Mutating a nanobody against ribosomal protein S20

The target is 30S ribosomal protein S20 from an Acidobacteriota bacterium.

Target sequence: MSTKATRRIKELYYDTTKSSIEKDLREAIELFKTLQDEPDRESVAIYMDGLSQMRSEWRIEKARVREKAGRASLKEQPARPQKRKRRLRNK

Starting nanobody, numbered sequentially rather than by an antibody scheme: QVQLQESGGGLVQAGGSLRLSCTTSGLTFRPIYYSWFRQAPGEEREFVGAIYRVGGFTDYADSVKGRFTISRDNAKNTFYLQMNSLKTEDTAVYYCAARARRGAGSLDYSRYWGQGTQVTVSS

Backbone model:
């Protein structure tokens, strides 16, 4: 038999997004605290881990995007004597 | 190969203290929770307590709440059960357990068990 809290935690796992993950994980943690015994907590531990991992991966992604944007901004600030023409870039 | 190994069991007088350790090895992924169970002769294995990675909170059986404390040291791949104010009814084999993901990109988790350590509380 599942509780209302365990059902809500699973919903949060399946419905969370990059924009809602911080709020959703906070809600999931509060619900997890309300569980009365170990079987209920064990039943949803996988979903708690999944939420935590999505937040961690999305935080790393955000940090990489900010770092990349900062580097691009710094490259644009100095007037460079030589312009890259096409590029690419690539190879 | 995943292995959990308990240590720190032994004989102690009622009112005394012991600290059990559980060292994990062979895990690729850090466990999502660590737990202790115990089993007295002729009894079912019973939950003692757990510490959860997400939220960092702990949970204890009513019979040990206030006397036992779980903690972890991730750098040593070890978690602990501090047992204070021990009673003769705490006499049991104590097992550590951990649950962890088996592989990258998998939501498949396994629970792993130690082999047990005897705790005997004498009056």
């Amino acid at each position: 038999m599942s509780t209302k809290a365990t059902r809500r935690i699973k919903e949060l796992y399946y419905d969370t997004t990059k924009s809602s993950i911080e709020k959703d994980l906070r809600e999931a943690i509060e619900l997890f605290k309300t569980l009365q015994d170990e079987p209920d907590r064990e039943s949803v531990a996988i979903y708690m881990d999944g939420l935590s991992q999505m937040r961690s991966e999305w935080r790393i992604e955000k940090a990489r995007v900010r770092e990349k944007a900062g580097r691009a901004s710094l490259k644009e600030q100095p007037a460079r004597p030589q312009k890259r023409k096409r590029r690419l870039r690539n190879k | 190969q995943v292995q959990l190994q308990e240590s720190g069991g032994g004989l102690v007088q009622a009112g005394g203290s012991l600290r059990l350790s559980c060292t994990t090895s062979g895990l690729t992924f850090r466990p999502i929770y660590y737990s202790w169970f115990r089993q007295a002769p002729g009894e079912e294995r019973e939950f003692v307590g757990a510490i959860y990675r997400v939220g960092g909170f702990t949970d204890y059986a009513d019979s040990v709440k206030g006397r036992f404390t779980i903690s972890r040291d991730n750098a040593k791949n070890t978690f602990y059960l501090q047992m204070n104010s021990l009673k003769t009814e705490d006499t049991a084999v104590y097992y550590c357990a951990a649950r962890a993901r088996r592989g990258a990109g998998s939501l498949d988790y396994s629970r792993y068990w130690g082999q047990g350590t005897q705790v005997t509380v004498s009056s």

All structures and binding outcomes here are computed, not measured.

The first trial makes four mutations in the binder: Y52→T, R53→Q and D59→A in CDR2, and L107→G in CDR3. Y52 rests against target F32 and R41, R53 and D59 form salt bridges with target D49 and R41 respectively, and L107 grazes target Y13 and I46. The resulting interface is predicted to be less stable. No reliable pose emerges, perhaps because a ring and both charge pairs go at once. The starting sequence remains the working design.

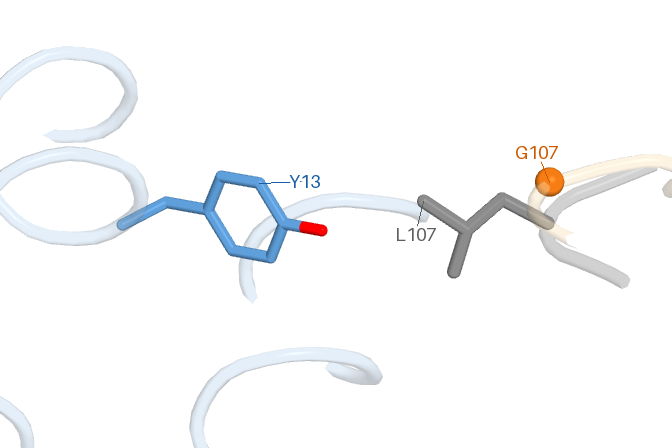
L107→G near target Y13, with the old side chain gray, the new one orange and target residues blue. Throughout, dashed lines are the polar contacts of just the one model drawn; a bond that most other predictions lack is treated as absent in the text.

The second trial combines Y52→V with R99→Q, R101→Y and Y109→R in CDR3. Besides the Y52 ring, it replaces side chains that hydrogen-bond to the target's E42 backbone, Q53 and D49, respectively. With these mutations, predicted binding gets worse. The binder cannot be placed with confidence, and no single mutation can be blamed.

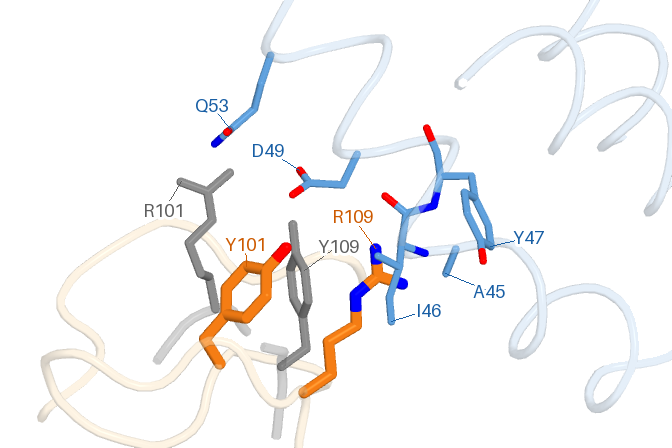
R101→Y and Y109→R near target I46, D49 and Q53.

Next, Y52→R alone replaces the ring lying against target F32 and R41. Put simply, the binder is expected to stick less tightly. Its pose is uncertain, but arginine would give up aromatic packing and bring a positive charge close to the target's R41.

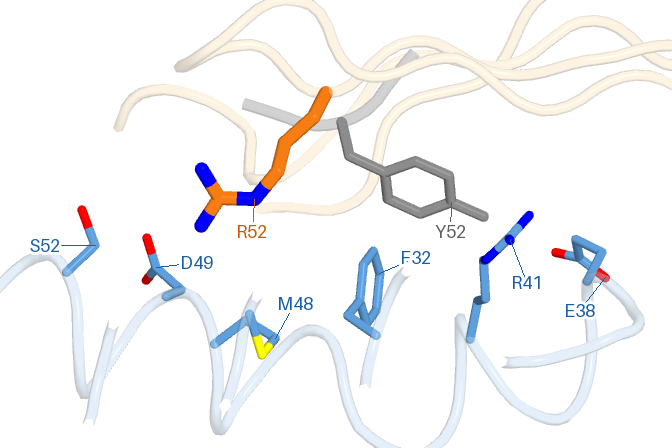
Y52→R with target F32, E38 and R41.

R101→Y is also tried alone, replacing the arginine that hydrogen-bonds to target Q53. Relative to the working design, the computed interaction is weaker. The new contacts are unclear, though a flexible cation may suit the neighborhood of target D49 better than a stiff, neutral ring.

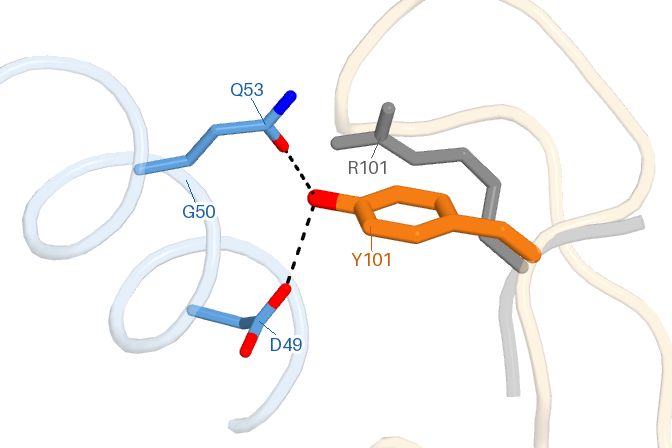
R101→Y near target D49, G50 and Q53.

The fifth trial introduces P31→I in CDR1, G55→E in CDR2, and R99→L and A104→P in CDR3. Of the old residues, only R99 has a steady contact, its hydrogen bond to the backbone of target E42. The substitutions greatly enhance predicted affinity, and all four enter the working design.

Binder E55 now lies against target I29 and forms a salt bridge with target R55, while L99 leans on target E42. Binder I31 and P104 make no lasting contact. The pose shifts, so that binder R30 pairs with target D49 and binder Y33 hydrogen-bonds to target E38, while R101 and Y109 release target Q53 and D49. The new charge pairs plausibly help, but the credit cannot be divided among the mutations.

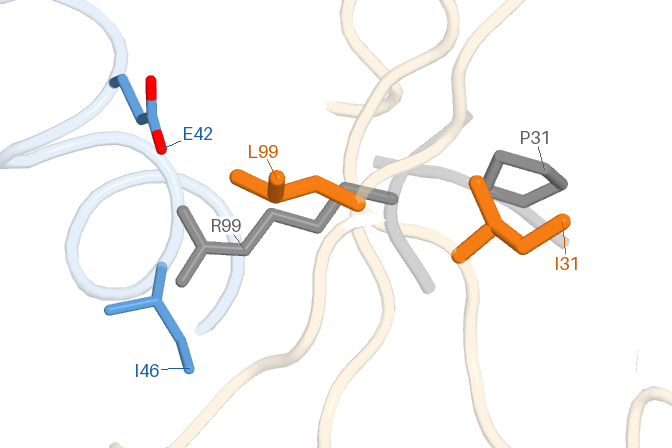
R99→L and P31→I with target E42 and I46.

Consider F57→L, at a CDR2 position whose ring touches target F32 and K33. It improves modelled binding and is kept. Leucine still meets target F32 but exchanges K33 for I29, which suggests that a smaller, branched side chain fits this nonpolar patch more closely.

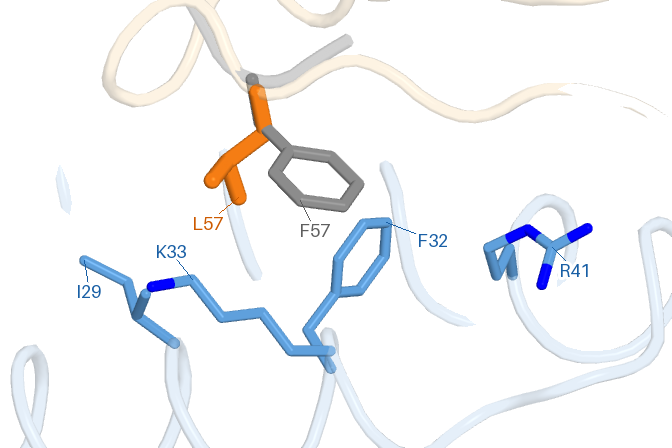
F57→L beside target I29, F32 and K33.

Y109→D replaces the CDR3 ring that covers target I46. The interface afterward is predicted to be far less stable. No dependable pose is found. A short carboxylate is probably a poor partner for isoleucine, and the nearby target E42 may repel it.

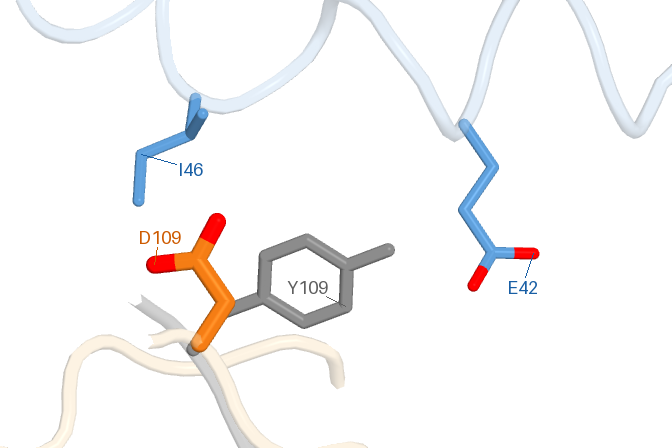
Y109→D near target E42 and I46.

I32→H alters a CDR1 residue seated against A45, I46 and D49 on a target helix. With histidine here, computed binding gets much worse. The pose is unresolved, but a flat, polar ring likely fits badly where an aliphatic side chain met alanine and isoleucine.

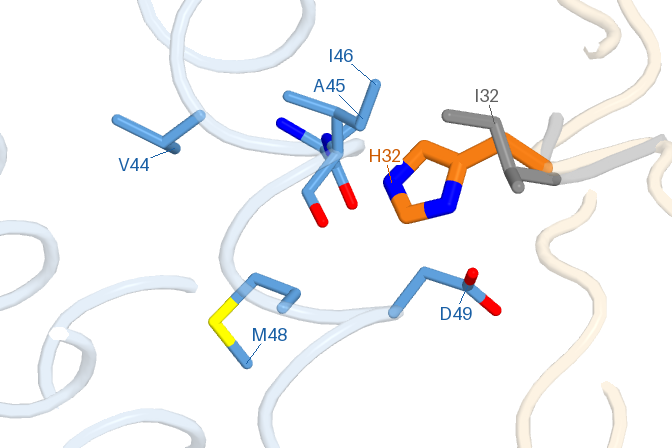
I32→H against target A45, I46 and D49.

The ninth trial pairs R101→S with Y109→A. Both old residues lie against target I46, and R101 by now also hydrogen-bonds to that residue's backbone and forms a salt bridge with target D49. In short, the binder is expected to hold far less tightly. In a shifted pose, both small replacements only brush target I46, while binder R53 picks up the bridge to D49. Covering I46 appears to need larger side chains, although the lost polar contacts may matter too.

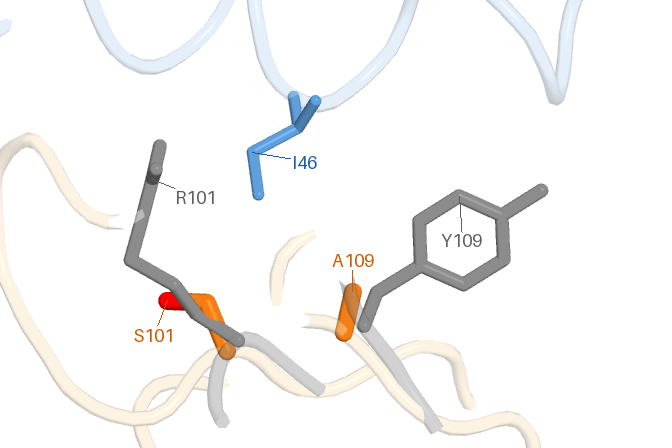
R101→S and Y109→A around target I46.

The tenth trial makes Y33→F, D59→N, L107→I and Y109→F. Y33 hydrogen-bonds to target E38 and touches E42, D59 pairs with target R41, L107 nestles among target Y13, I46 and Y47, and Y109 covers target I46. The predicted interaction is about as strong as that of the working design, which stays unchanged. The hydrogen bond and salt bridge disappear, yet F33 meets target E42 and A45, N59 stays on target R41, I107 on target Y13 and Y47, and F109 on target I46. Shape may count for more than polar groups at these positions.

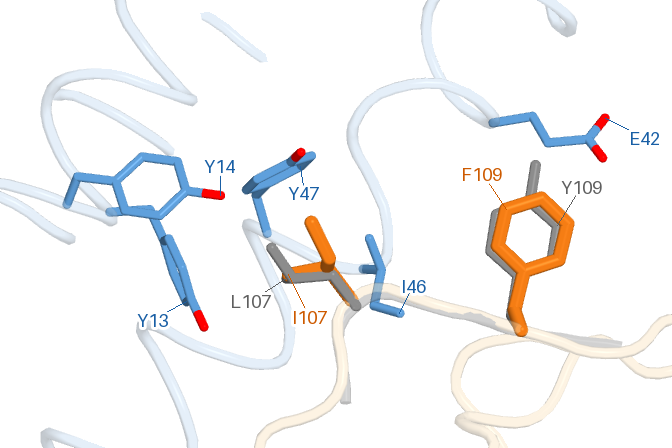
L107→I and Y109→F among target Y13, I46 and Y47.

E55→Q, D59→N, R101→L and R111→N neutralize binder residues that form salt bridges with target R55, R41, D49 and E42, respectively. Together they sharply reduce predicted affinity, leaving no trustworthy pose. Charge pairing probably matters collectively. Since the previous trial tolerated N59, suspicion falls more on the other three.

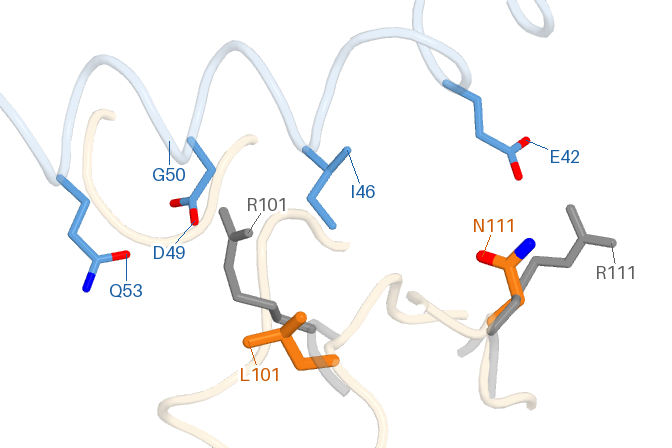
R101→L and R111→N near target E42, I46 and D49.

Now take Y33→R, Y52→N, D59→W and L99→E. Y33 contacts target E38 and E42, Y52 target F32 and A45, D59 target R41, and L99 target E42. Modelled binding worsens greatly. The binder moves, and its R30 loses the bridge to target D49. W59 settles against target F32 and R41, but R33 and N52 hardly reach the target and E99 has no steady partner. The tryptophan apparently cannot make up for the packing lost elsewhere.

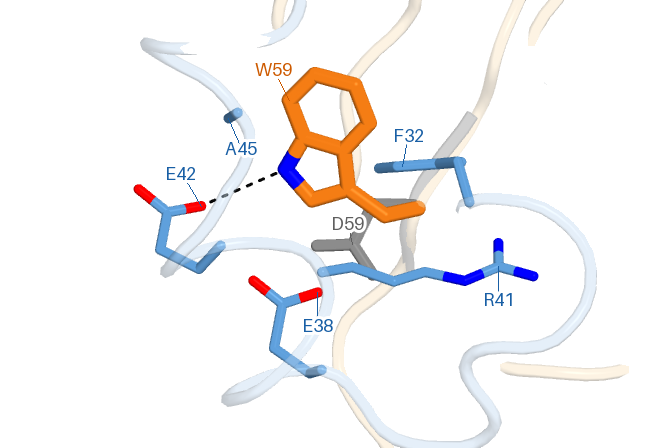
D59→W beside target F32 and R41.

The thirteenth trial combines Y52→V, L57→Q, D59→E and S106→Y. Y52 and L57 share target F32, D59 pairs with target R41, and S106 in CDR3 skims target I46. The computed interface is much less stable, and its geometry is uncertain. Shrinking one partner of target F32 and making the other polar could be responsible, though neither change is isolated.

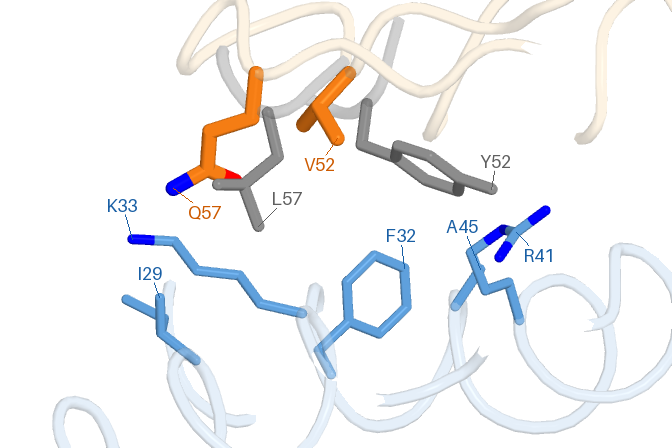
L57→Q and Y52→V near target I29, F32 and A45.

G56→D adds a side chain at a CDR2 position with no steady target contact. Here predicted binding gets better, and the mutation joins the working design. The aspartate makes no lasting contact either, although binder Y109 gains packing against target E42. The contacts do not clearly explain the improvement, which might come through the shape of the loop.

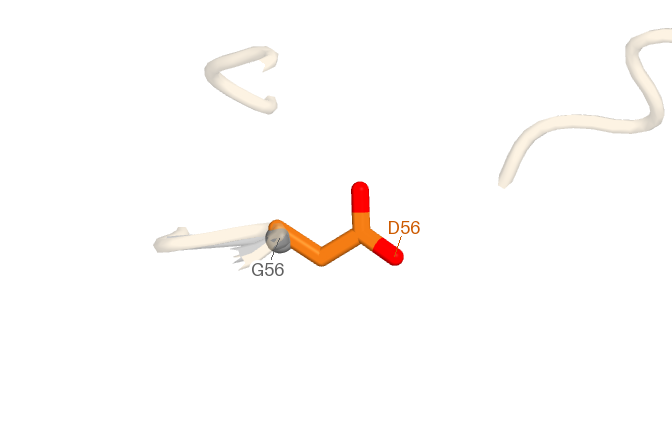
G56→D, with no target residue close enough to be drawn.

The next trial makes R30→K, I32→R and Y33→Q in CDR1, along with Y52→F. R30 pairs with target D49, I32 and Y33 lie along the target helix from E38 to D49, and Y52 touches target F32, R41 and A45. The binder is predicted to stick much less tightly, with no clear pose. The first and last changes are conservative, so polar replacements at binder positions 32 and 33 are the likelier, though unproven, cause.

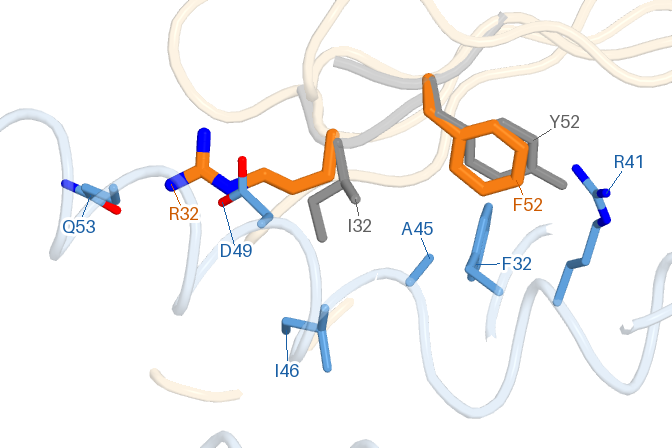
Y52→F and I32→R with target F32, A45, I46 and D49.

L57→F restores the earlier ring where leucine meets target I29 and F32, while R111→Y replaces a CDR3 arginine bridging target E38 and E42. Against the working design, the modelled interaction is far weaker, and no pose can be assigned reliably. Earlier designs held a pose with F57, so losing the cation beside the glutamates plausibly adds to the cost of that reversal.

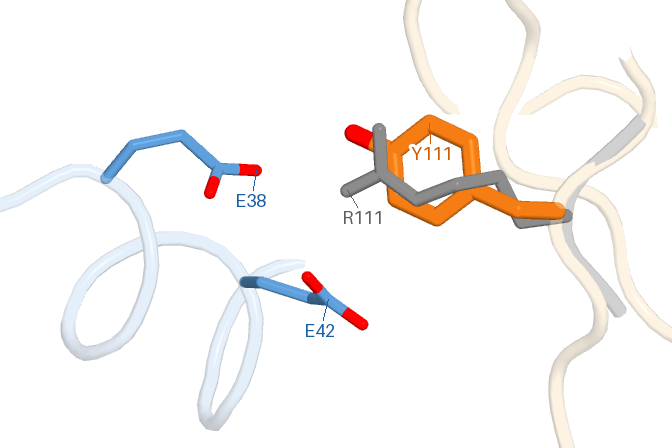
R111→Y near target E38 and E42.

Y34→V changes a CDR1 residue without steady target contact, and D59→E lengthens the acid paired with target R41. The two substitutions enhance predicted affinity and are carried forward. V34 has no steady contact either, and E59 rests on target R41 without the salt bridge. Binder Y52 gains a hydrogen bond to target R41, binder R53 replaces R30 in bridging target D49, and binder Y33 lets go of target E38 and E42. The benefit may lie in this rearrangement, and neither mutation can claim it alone.

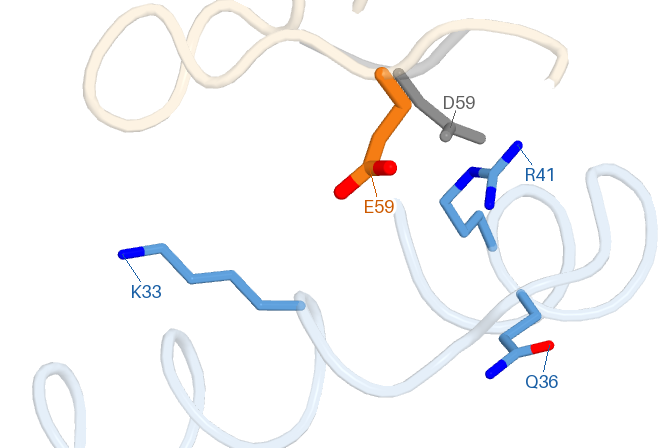
D59→E with target K33, Q36 and R41.

Consider Y33→L with S106→L, where Y33 sits on target A45 and S106 only grazes target I46. The pair greatly worsens computed binding. In a shifted pose, L106 meets target Y13, I46 and Y47, but L33 scarcely reaches the target. Binder L107 loses target Y13, R101 its packing on target I46, and Y52 its hydrogen bond to target R41. Although binder R30 and E59 gain salt bridges, the new contacts seem to displace more useful ones.

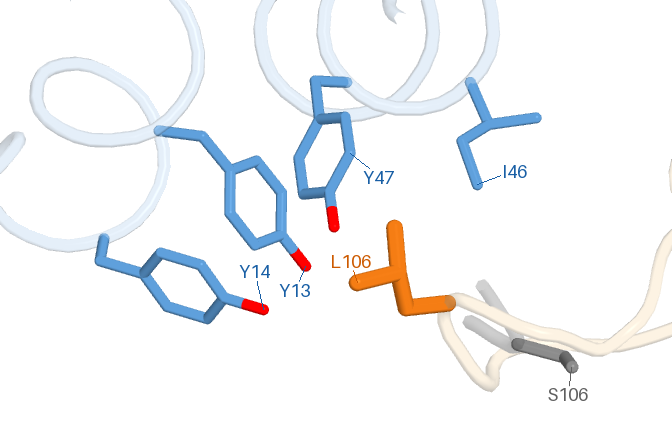
S106→L among target Y13, I46 and Y47.

The best design carries P31→I, Y34→V, G55→E, G56→D, F57→L, D59→E, R99→L and A104→P. It is predicted to bind far better than the start, through a confidently modelled interface.

Final sequence: QVQLQESGGGLVQAGGSLRLSCTTSGLTFRIIYVSWFRQAPGEEREFVGAIYRVEDLTEYADSVKGRFTISRDNAKNTFYLQMNSLKTEDTAVYYCAALARRGPGSLDYSRYWGQGTQVTVSS

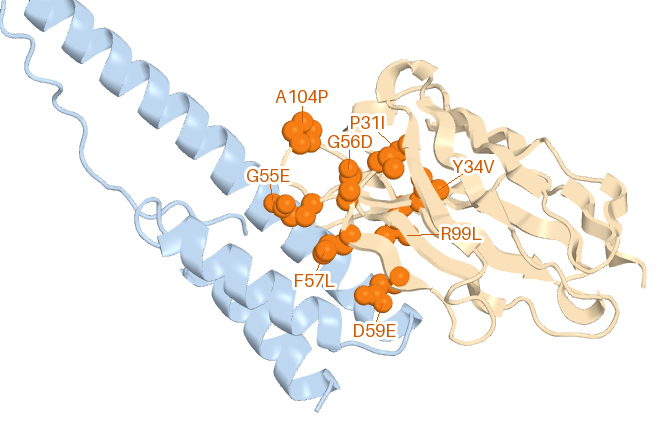
The final complex, with the target pale blue, the binder pale orange and side chains that differ from the start as orange spheres.

The predictions favor a binder that covers the nonpolar patches on the target's helices. Binder I32 supplies an aliphatic side chain for target A45 and I46, Y52 a ring for target F32 and R41, and L57 a better fit than phenylalanine for target I29 and F32. Rings at binder positions 33 and 109 and a branched hydrophobic residue at 107 extend this cover, and the hydroxyls at 33 and 109 appear dispensable.

Around that packing, the predictions favor complementary charges: binder R53 and R101 for target D49, binder R111 for target E38 and E42, and binder E55 for target R55. Binder position 59 seems able to rest on target R41 without a salt bridge. Much of this evidence comes from combined mutations. The clearest things to avoid, each tested alone, are histidine at binder position 32, arginine at 52, tyrosine at 101 and aspartate at 109. More broadly, the predictions disfavor shrinking the side chains over target F32 and I46, or removing several salt bridges at once.